Redesigning a minibinder for a Herbaspirillum helix-turn-helix regulator

A cysteine sits on a helix of the target, a helix-turn-helix transcriptional regulator from Herbaspirillum, in a site it shares with leucines, methionines, glutamines and arginines. A 69-residue minibinder faces this surface. All structures and rankings here are predictions drawn from modeled interfaces, and none has been measured.

Target sequence: MPLRPAIAVDPRYRALDAEQEKMVLDYIEAHLQDNIMVATLAMMCQLSSSCFSRVFKASTGYTLCQWMLRQRLARARTLLADPRLSVVDVAVAVGFHDQSHFLRQFKRVAGMTVQEWRQRAAA

Starting binder: PRLYDLFLNNDDLPYEEAFNLLRSYAREAKRSGDKSLRNEVIDAWYVLRDKYGNPEQFEELRRFLKEFQ

Backbone model:
Amino acid sequence: MPLRPAIAVDPRYRALDAEQEKMVLDYIEAHLQDNIMVATLAMMCQLSSSCFSRVFKASTGYTLCQWMLRQRLARARTLLADPRLSVVDVAVAVGFHDQSHFLRQFKRVAGMTVQEWRQRAAA
Amino acid sequence: PRLYDLFLNNDDLPYEEAFNLLRSYAREAKRSGDKSLRNEVIDAWYVLRDKYGNPEQFEELRRFLKEFQ
Repeated sequence: MPLRPAIAVDPRYRALDAEQEKMVLDYIEAHLQDNIMVATLAMMCQLSSSCFSRVFKASTGYTLCQWMLRQRLARARTLLADPRLSVVDVAVAVGFHDQSHFLRQFKRVAGMTVQEWRQRAAA
Repeated sequence: PRLYDLFLNNDDLPYEEAFNLLRSYAREAKRSGDKSLRNEVIDAWYVLRDKYGNPEQFEELRRFLKEFQ
């Protein structure tokens, strides 16, 4: 059940409807390894890019950038369970092309290093 | 990191303003040799890549990173 704080108070900036939200979130999930243009997502919802950004935050509670980072790293955690994939392979698969950047973001969000995560998955 | 957090938490910042800030931080990182600032520029760059994406902005961002590194 949604709580009061995340609900938009300005009638012009309502949340995405259920169909729009599903379409947008599914698109993001399908393209995590690539650059995602905010203009593409906005067009899917017939909104300007600035309006989309506000409506997305009202709908999900996250900025688009926060959402994408969380989704990329959630997939990375899943992929890291496969010992055949190198850390570089995982980073590229989820849209990071700088390994040091990936490792910093992973530790920041997961609370532990990639190495520590893999050790837990192997247990 | 101030720049990374600004970009990650704020969807209202226009691209040109965000890119100008990124360039400013990059100039300081090169001038100072500060590795932490260099890492912040790279981290913030990846946020911009995910935030702005018409073809011209993407190419500008790609060129920036190539030249910065």

The binder approaches the cysteine, target C65, mainly with helices 1 and 3. Each variant is made from the best design so far, the incumbent, and compared with it.

1. Problem: Binder L8, in helix 1, lies against target C65, Q66 and L69, while binder D50, in helix 3, touches target M68 and forms a salt bridge with R72. What do L8P and D50E do together? Solution: The variant ranks far lower and is dropped. No reliable binding geometry emerges. Proline may disrupt helix 1, but the effects of the substitutions cannot be separated.

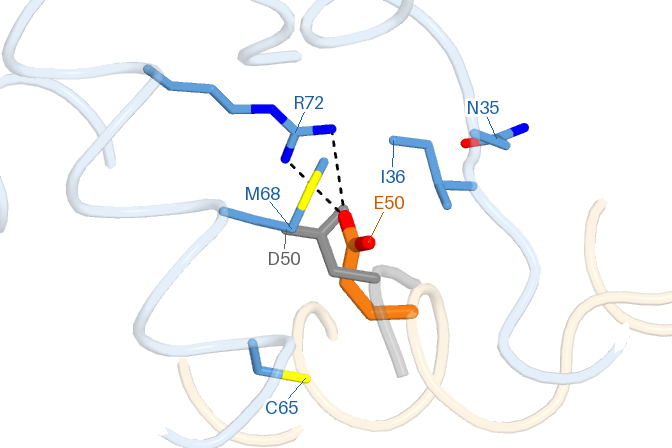
D50E near target N35, I36, C65, M68 and R72, with the old side chain gray, the new one orange and target residues blue. Here and below, any dashes link polar atoms that lie close in one sampled model; only those that persist from model to model count as bonds in the text.

2. Problem: What if the same positions, facing target C65 and R72 respectively, take L8F and D50K? Solution: This pair also ranks far worse, with no dependable placement on the target, so the starting design stays. Lysine might be repelled by target R72, or phenylalanine might crowd the leucine's space.

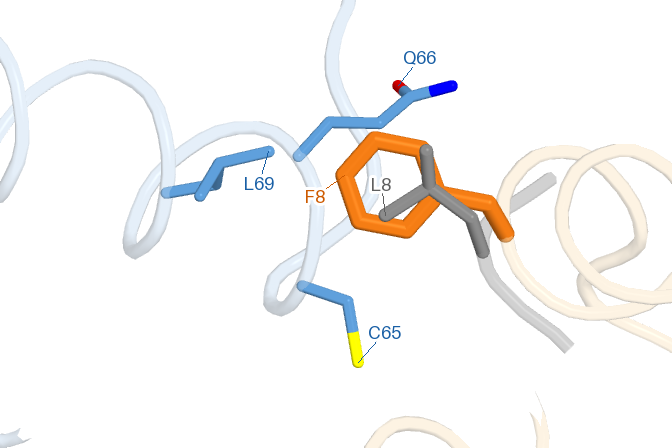
L8F beside target C65, Q66 and L69.

3. Problem: Binder Y4, in helix 1, rests against target Q105 and R108 and hydrogen bonds to Q105. How does Y4N fare? Solution: It ranks about the same and is not kept. Asparagine preserves the bond to target Q105 but gives up the ring's packing, and several helix 3 contacts shift. The tyrosine ring appears dispensable in this setting.

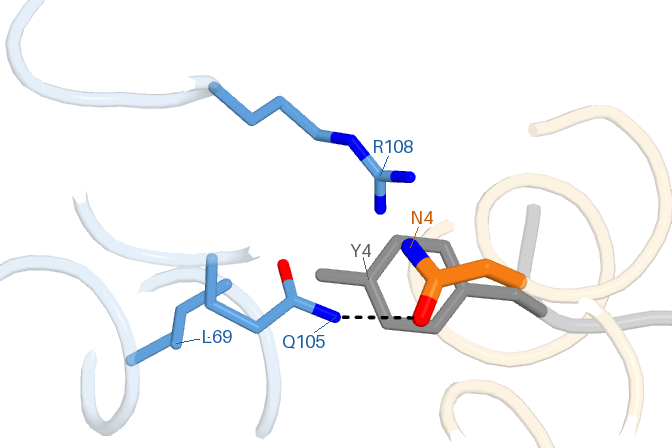
Y4N beside target L69, Q105 and R108.

4. Problem: What happens when Y4L replaces that tyrosine with a side chain unable to hydrogen bond to target Q105? Solution: The variant ranks higher and becomes the incumbent. Leucine leans on target R108. Elsewhere, binder R49 gains a hydrogen bond to target H97 and no longer sits near the like charge of R72, though binder D50 and F58 lose some packing. The benefit may come from a nonpolar group meeting the arginine's hydrocarbon stem, or from the eased repulsion.

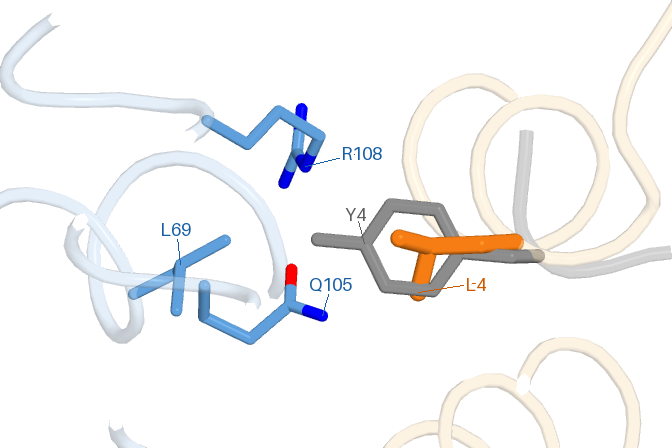
Y4L beside target L69, Q105 and R108.

5. Problem: Binder D12, in a loop, has no lasting target contact, and binder D50 still pairs with target R72. What follows from D12E and D50M? Solution: The pair ranks better, and both substitutions carry forward. E12 grazes target S50, while M50 trades the salt bridge for packing against target C65 and M68. A flexible, nonpolar side chain plausibly suits those sulfur-bearing neighbors, although this variant alone cannot assign the credit.

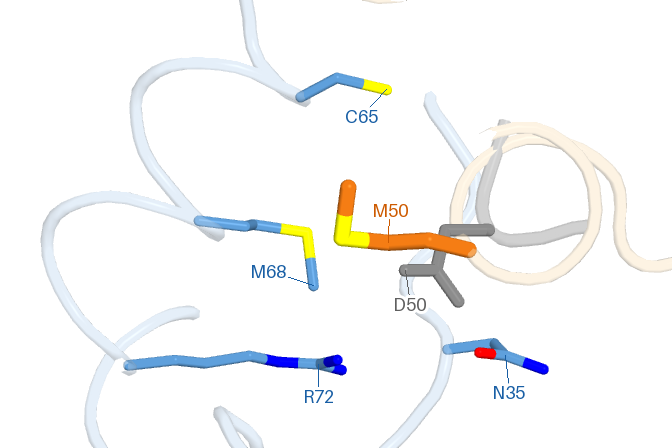
D50M among target N35, C65, M68 and R72.

6. Problem: Binder Y46, in helix 3, lies against target H97, D98 and H101, whereas binder F58, in helix 4, currently has no stable partner. Does exchanging ring types through Y46F and F58Y matter? Solution: The ranking hardly moves, and the incumbent stays. F46 keeps the same neighbors and Y58 finds none, while binder D5 loses a salt bridge to target R108. The hydroxyl at position 46 seems unnecessary for that packing.

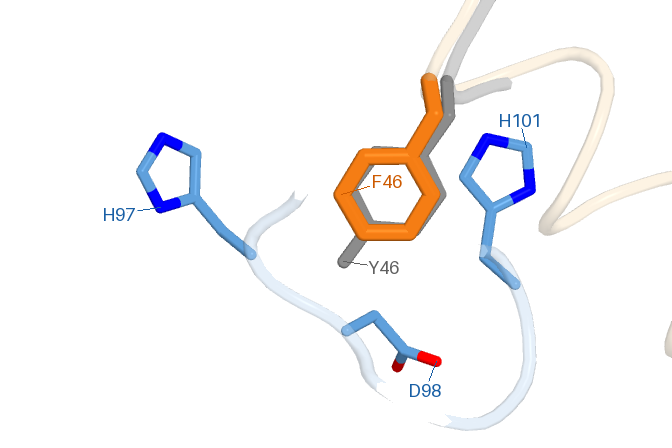
Y46F beside target H97, D98 and H101.

7. Problem: Binder E12 only brushes target S50. What does reverting it with E12D reveal? Solution: The variant ranks level with the incumbent, which keeps E12. Aspartate loses the faint contact at no evident cost, pointing to D50M as the source of the gain in variant 5.

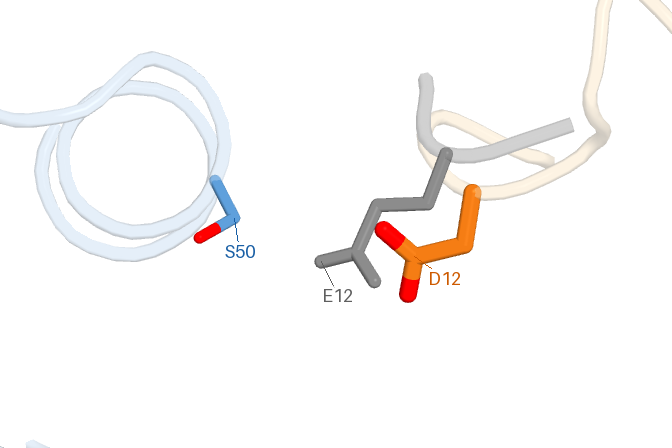
E12D near target S50.

8. Problem: Binder N9, in helix 1, hydrogen bonds to target Q66. How does the longer, charged side chain of N9R compare? Solution: It ranks higher and is carried forward. Arginine gives up the hydrogen bond and makes only glancing contact with target K57, T63 and Q66, while binder Y46 loses touch with target H97. These contacts do not explain the improvement.

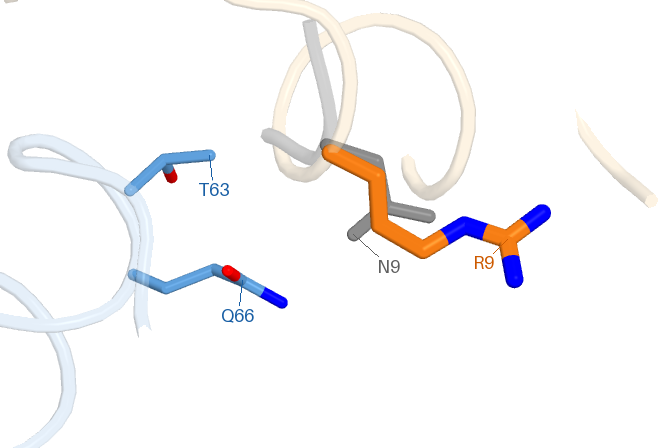
N9R near target T63 and Q66.

9. Problem: Binder S32, in helix 2, makes no persistent contact with the target. Does adding a methyl group through S32T change anything? Solution: The rank is essentially unchanged, and serine stays. Threonine is likewise out of reach of the target, which probably accounts for the result.

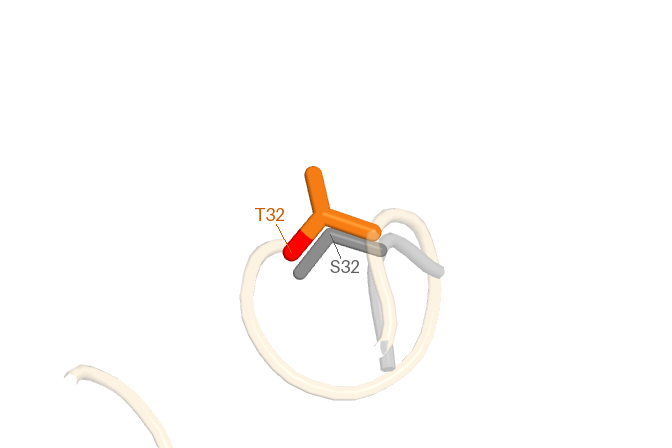
S32T, with no target residue close enough to be drawn.

10. Problem: Binder L4 touches target R108, binder R49 in helix 3 has a backbone hydrogen bond with target N35, and binder K51 in the following loop meets target C65. What do L4F, R49A and K51R do together? Solution: The combination ranks better and becomes the incumbent. F4 covers target Q105 and R108, A49 retains the backbone bond, and R51 stretches across target V38, L64 and C65. Binder M50 and Y52 also gain backbone-to-backbone hydrogen bonds with target I36. Broader packing and a better-seated loop are likely contributors, but no single substitution can claim the gain.

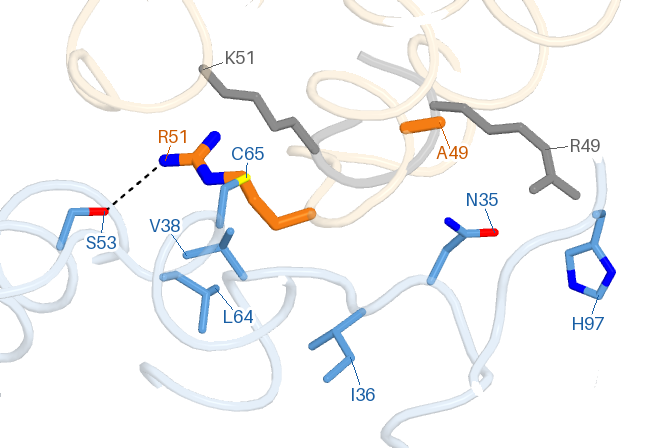
K51R and R49A among target N35, I36, V38, L64, C65 and H97.

11. Problem: Binder R51 spans target V38, L64 and C65, and the binder's terminal Q69 skims target D98. What is the effect of R51M with Q69R? Solution: The variant ranks far lower and is set aside. M51 keeps the same neighbors and R69 gains a salt bridge to target D98, but binder Y52 loses its backbone pairing with target I36 and V38. That loss may outweigh the new ion pair, though either substitution could be responsible.

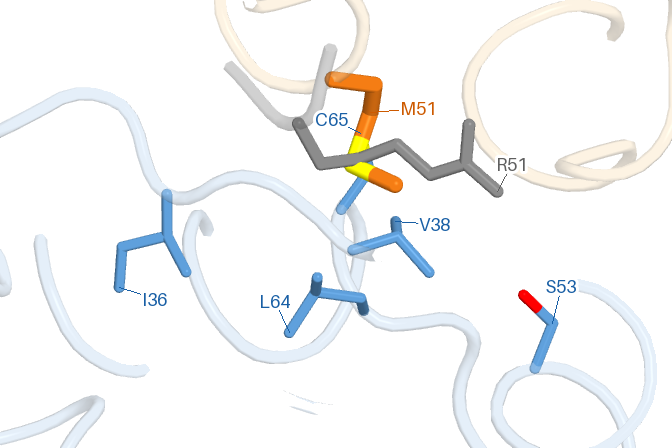
R51M among target I36, V38, S53, L64 and C65.

12. Problem: Binder D5, in helix 1, has no consistent target partner in the incumbent. What does the extra reach of D5E do? Solution: The two designs rank about equally, so D5 remains. Glutamate does form a salt bridge with target R108, but competition from water may leave such a pair with little net value.

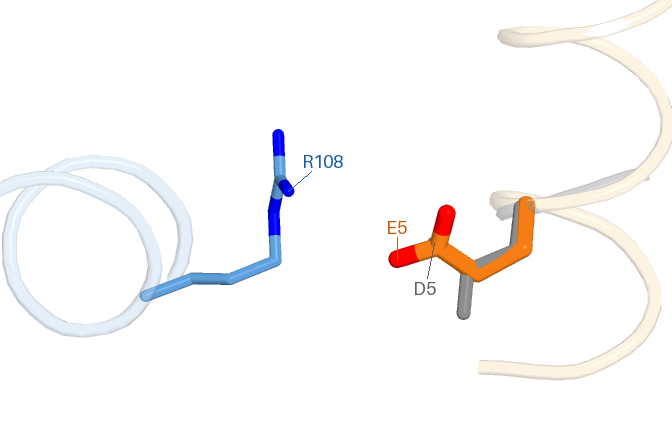
D5E near target R108.

13. Problem: Binder R2, in the opening loop, sits near the like charge of target R108. Binder L8 contacts target C65, Q66 and L69, and binder R9 brushes target K57, T63 and Q66. How do R2K, L8Y and R9Q fare? Solution: Together they rank worse, and none is kept. K2 avoids the charge conflict, Y8 retains the leucine's neighbors, and both Y8 and Q9 make hydrogen bonds with target Q66. However, binder D43 loses its bond to target Q105. The bulkier tyrosine might shift the fit, but the cause is not isolated.

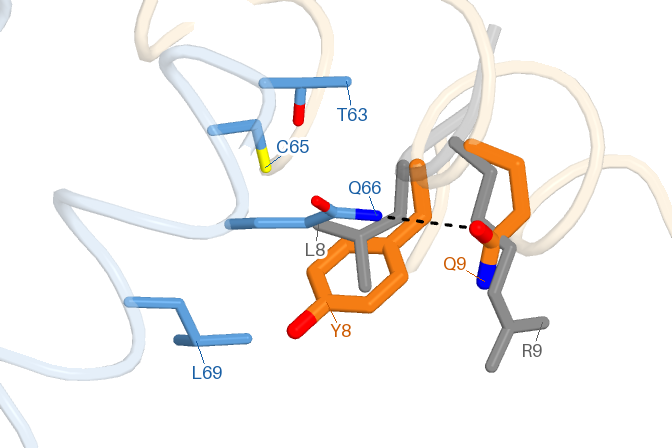
L8Y and R9Q beside target T63, C65, Q66 and L69.

14. Problem: Binder G53, in the loop after helix 3, lightly touches target M37. What happens with G53P? Solution: Proline ranks lower, so glycine stays. The ring settles against target M37, but binder M50 loses its backbone bond to target I36, and binder R51 leaves target V38 and L64. Proline's restricted backbone probably pulls the loop out of its preferred shape.

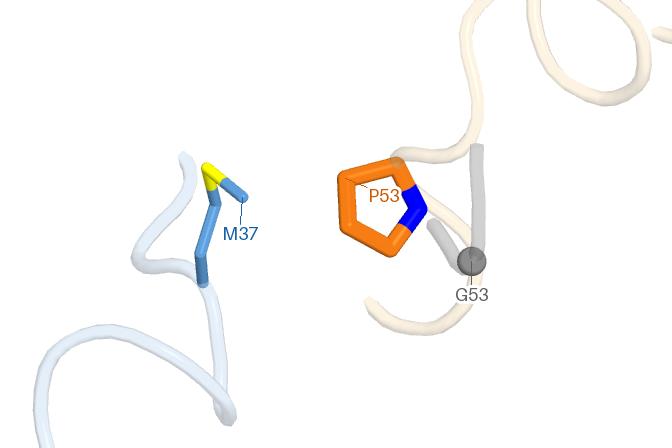
G53P near target M37, with the old binder laid onto the new pose.

15. Problem: In the incumbent, binder F58 reaches from helix 4 to target N35. How does the smaller side chain of F58T perform? Solution: It ranks worse and is discarded. Threonine makes no lasting target contact, and binder M50 and R51 lose the same interactions as in variant 14. The aromatic ring may help brace the neighboring loop.

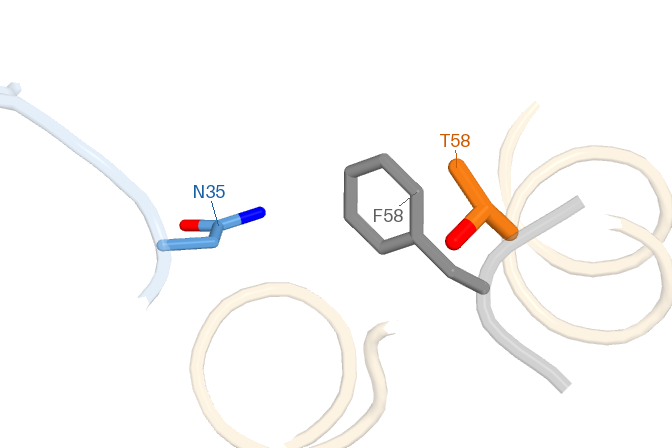
F58T near target N35.

16. Problem: Binder L8 sits against target C65, Q66 and L69, while binder A49 has its backbone bond with target N35. What comes of trimming both through L8A and A49G? Solution: The result ranks far worse, leaving the incumbent in place. Both positions keep their backbone bonds, but A8 loses the leucine's packing, even as binder F4 reaches target L69. Binder M50 and R51 again lose contacts. A gap at position 8 and a looser helix 3 are both plausible causes.

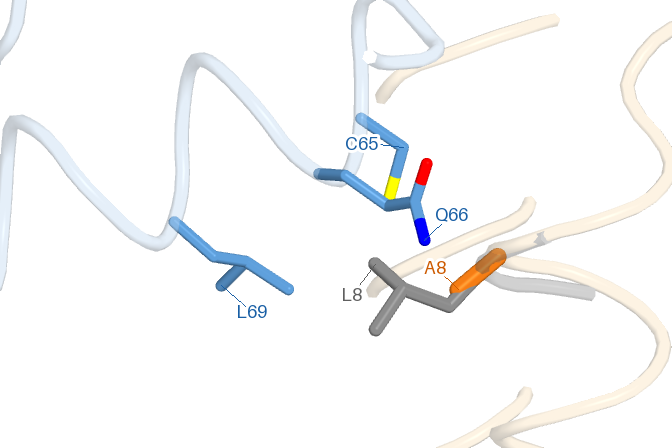
L8A beside target C65, Q66 and L69.

17. Problem: Binder M50 nestles against target C65 and M68 and pairs its backbone with that of target I36. What does restoring aspartate through M50D do? Solution: This single substitution ranks far lower, and methionine is retained. The salt bridge to target R72 returns, but the packing and backbone bond disappear, and binder R51 and Y52 also lose contacts. Nonpolar packing here appears to be worth much more than the charge pair.

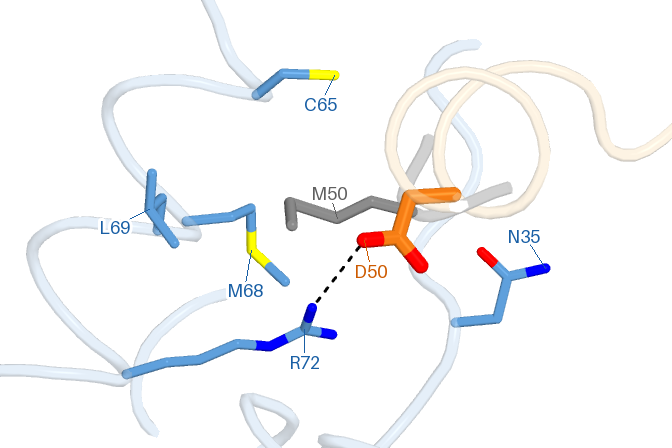
M50D among target N35, C65, M68, L69 and R72.

18. Problem: In helix 3, binder N39 touches and hydrogen bonds to target R104, and binder Y46 lies against target D98 and H101. How do N39V and Y46Q compare? Solution: The variant ranks lower and is not adopted. V39 still touches target R104 but loses the bond. Q46 bonds to the backbone of target G95 and H97 and contacts F96, H97 and H101, while binder D43 and A49 lose their bonds to target Q105 and N35, respectively. The new contacts may come at the expense of the helix's wider fit, with either substitution a possible cause.

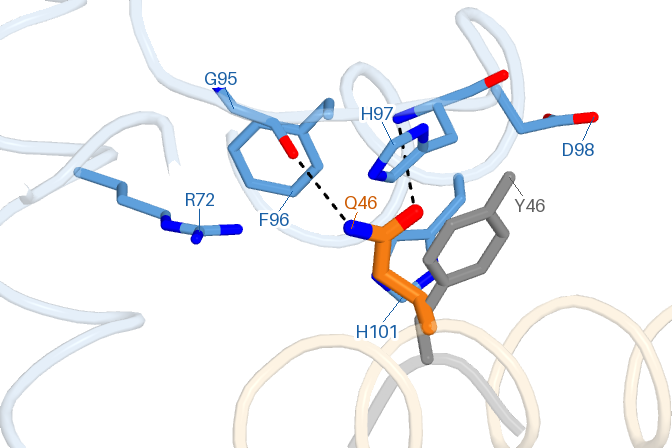
Y46Q among target R72, G95, F96, H97, D98 and H101.

The best design overall is variant 10, which ranks far higher than the start and has a confidently predicted interface. Relative to the start, it carries Y4F, N9R, D12E, R49A, D50M and K51R.

Final binder: PRLFDLFLRNDELPYEEAFNLLRSYAREAKRSGDKSLRNEVIDAWYVLAMRYGNPEQFEELRRFLKEFQ

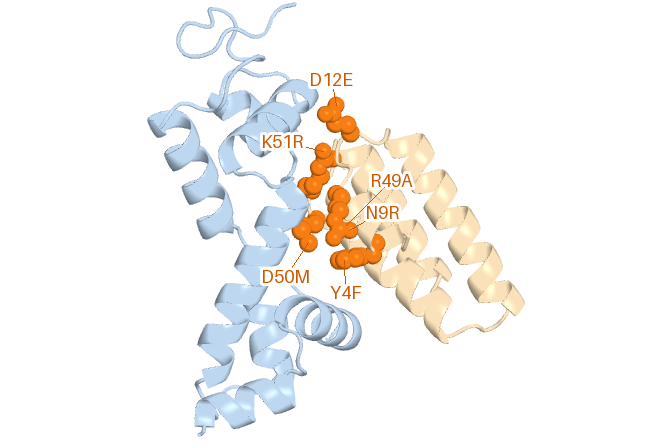
The final complex, with the target pale blue, the binder pale orange and side chains that differ from the start as orange spheres.

The predictions favor a binder that covers target C65, M68 and L69 with nonpolar side chains, namely leucine at binder position 8 and, most clearly, methionine at 50. They also favor leucine or phenylalanine at binder position 4, against target R108, and arginine at 9, for reasons that remain unclear. Along helix 3, the best design keeps polar N39 and acidic D43 facing target R104, and an aromatic ring at 46 beside target H101.

In the loop that follows, the favored arrangement pairs the backbone of binder M50 and Y52 with the target's I36 to V38 segment, apparently supported by binder R51, a flexible G53 and an aromatic residue at 58. The models argue against aspartate at binder position 50, proline at 53 and threonine at 58. They also suggest caution in replacing binder L8 or R51, although those replacements come only in combinations. An added salt bridge or side-chain hydrogen bond is no assurance of better predicted binding, especially when it costs the backbone pairing.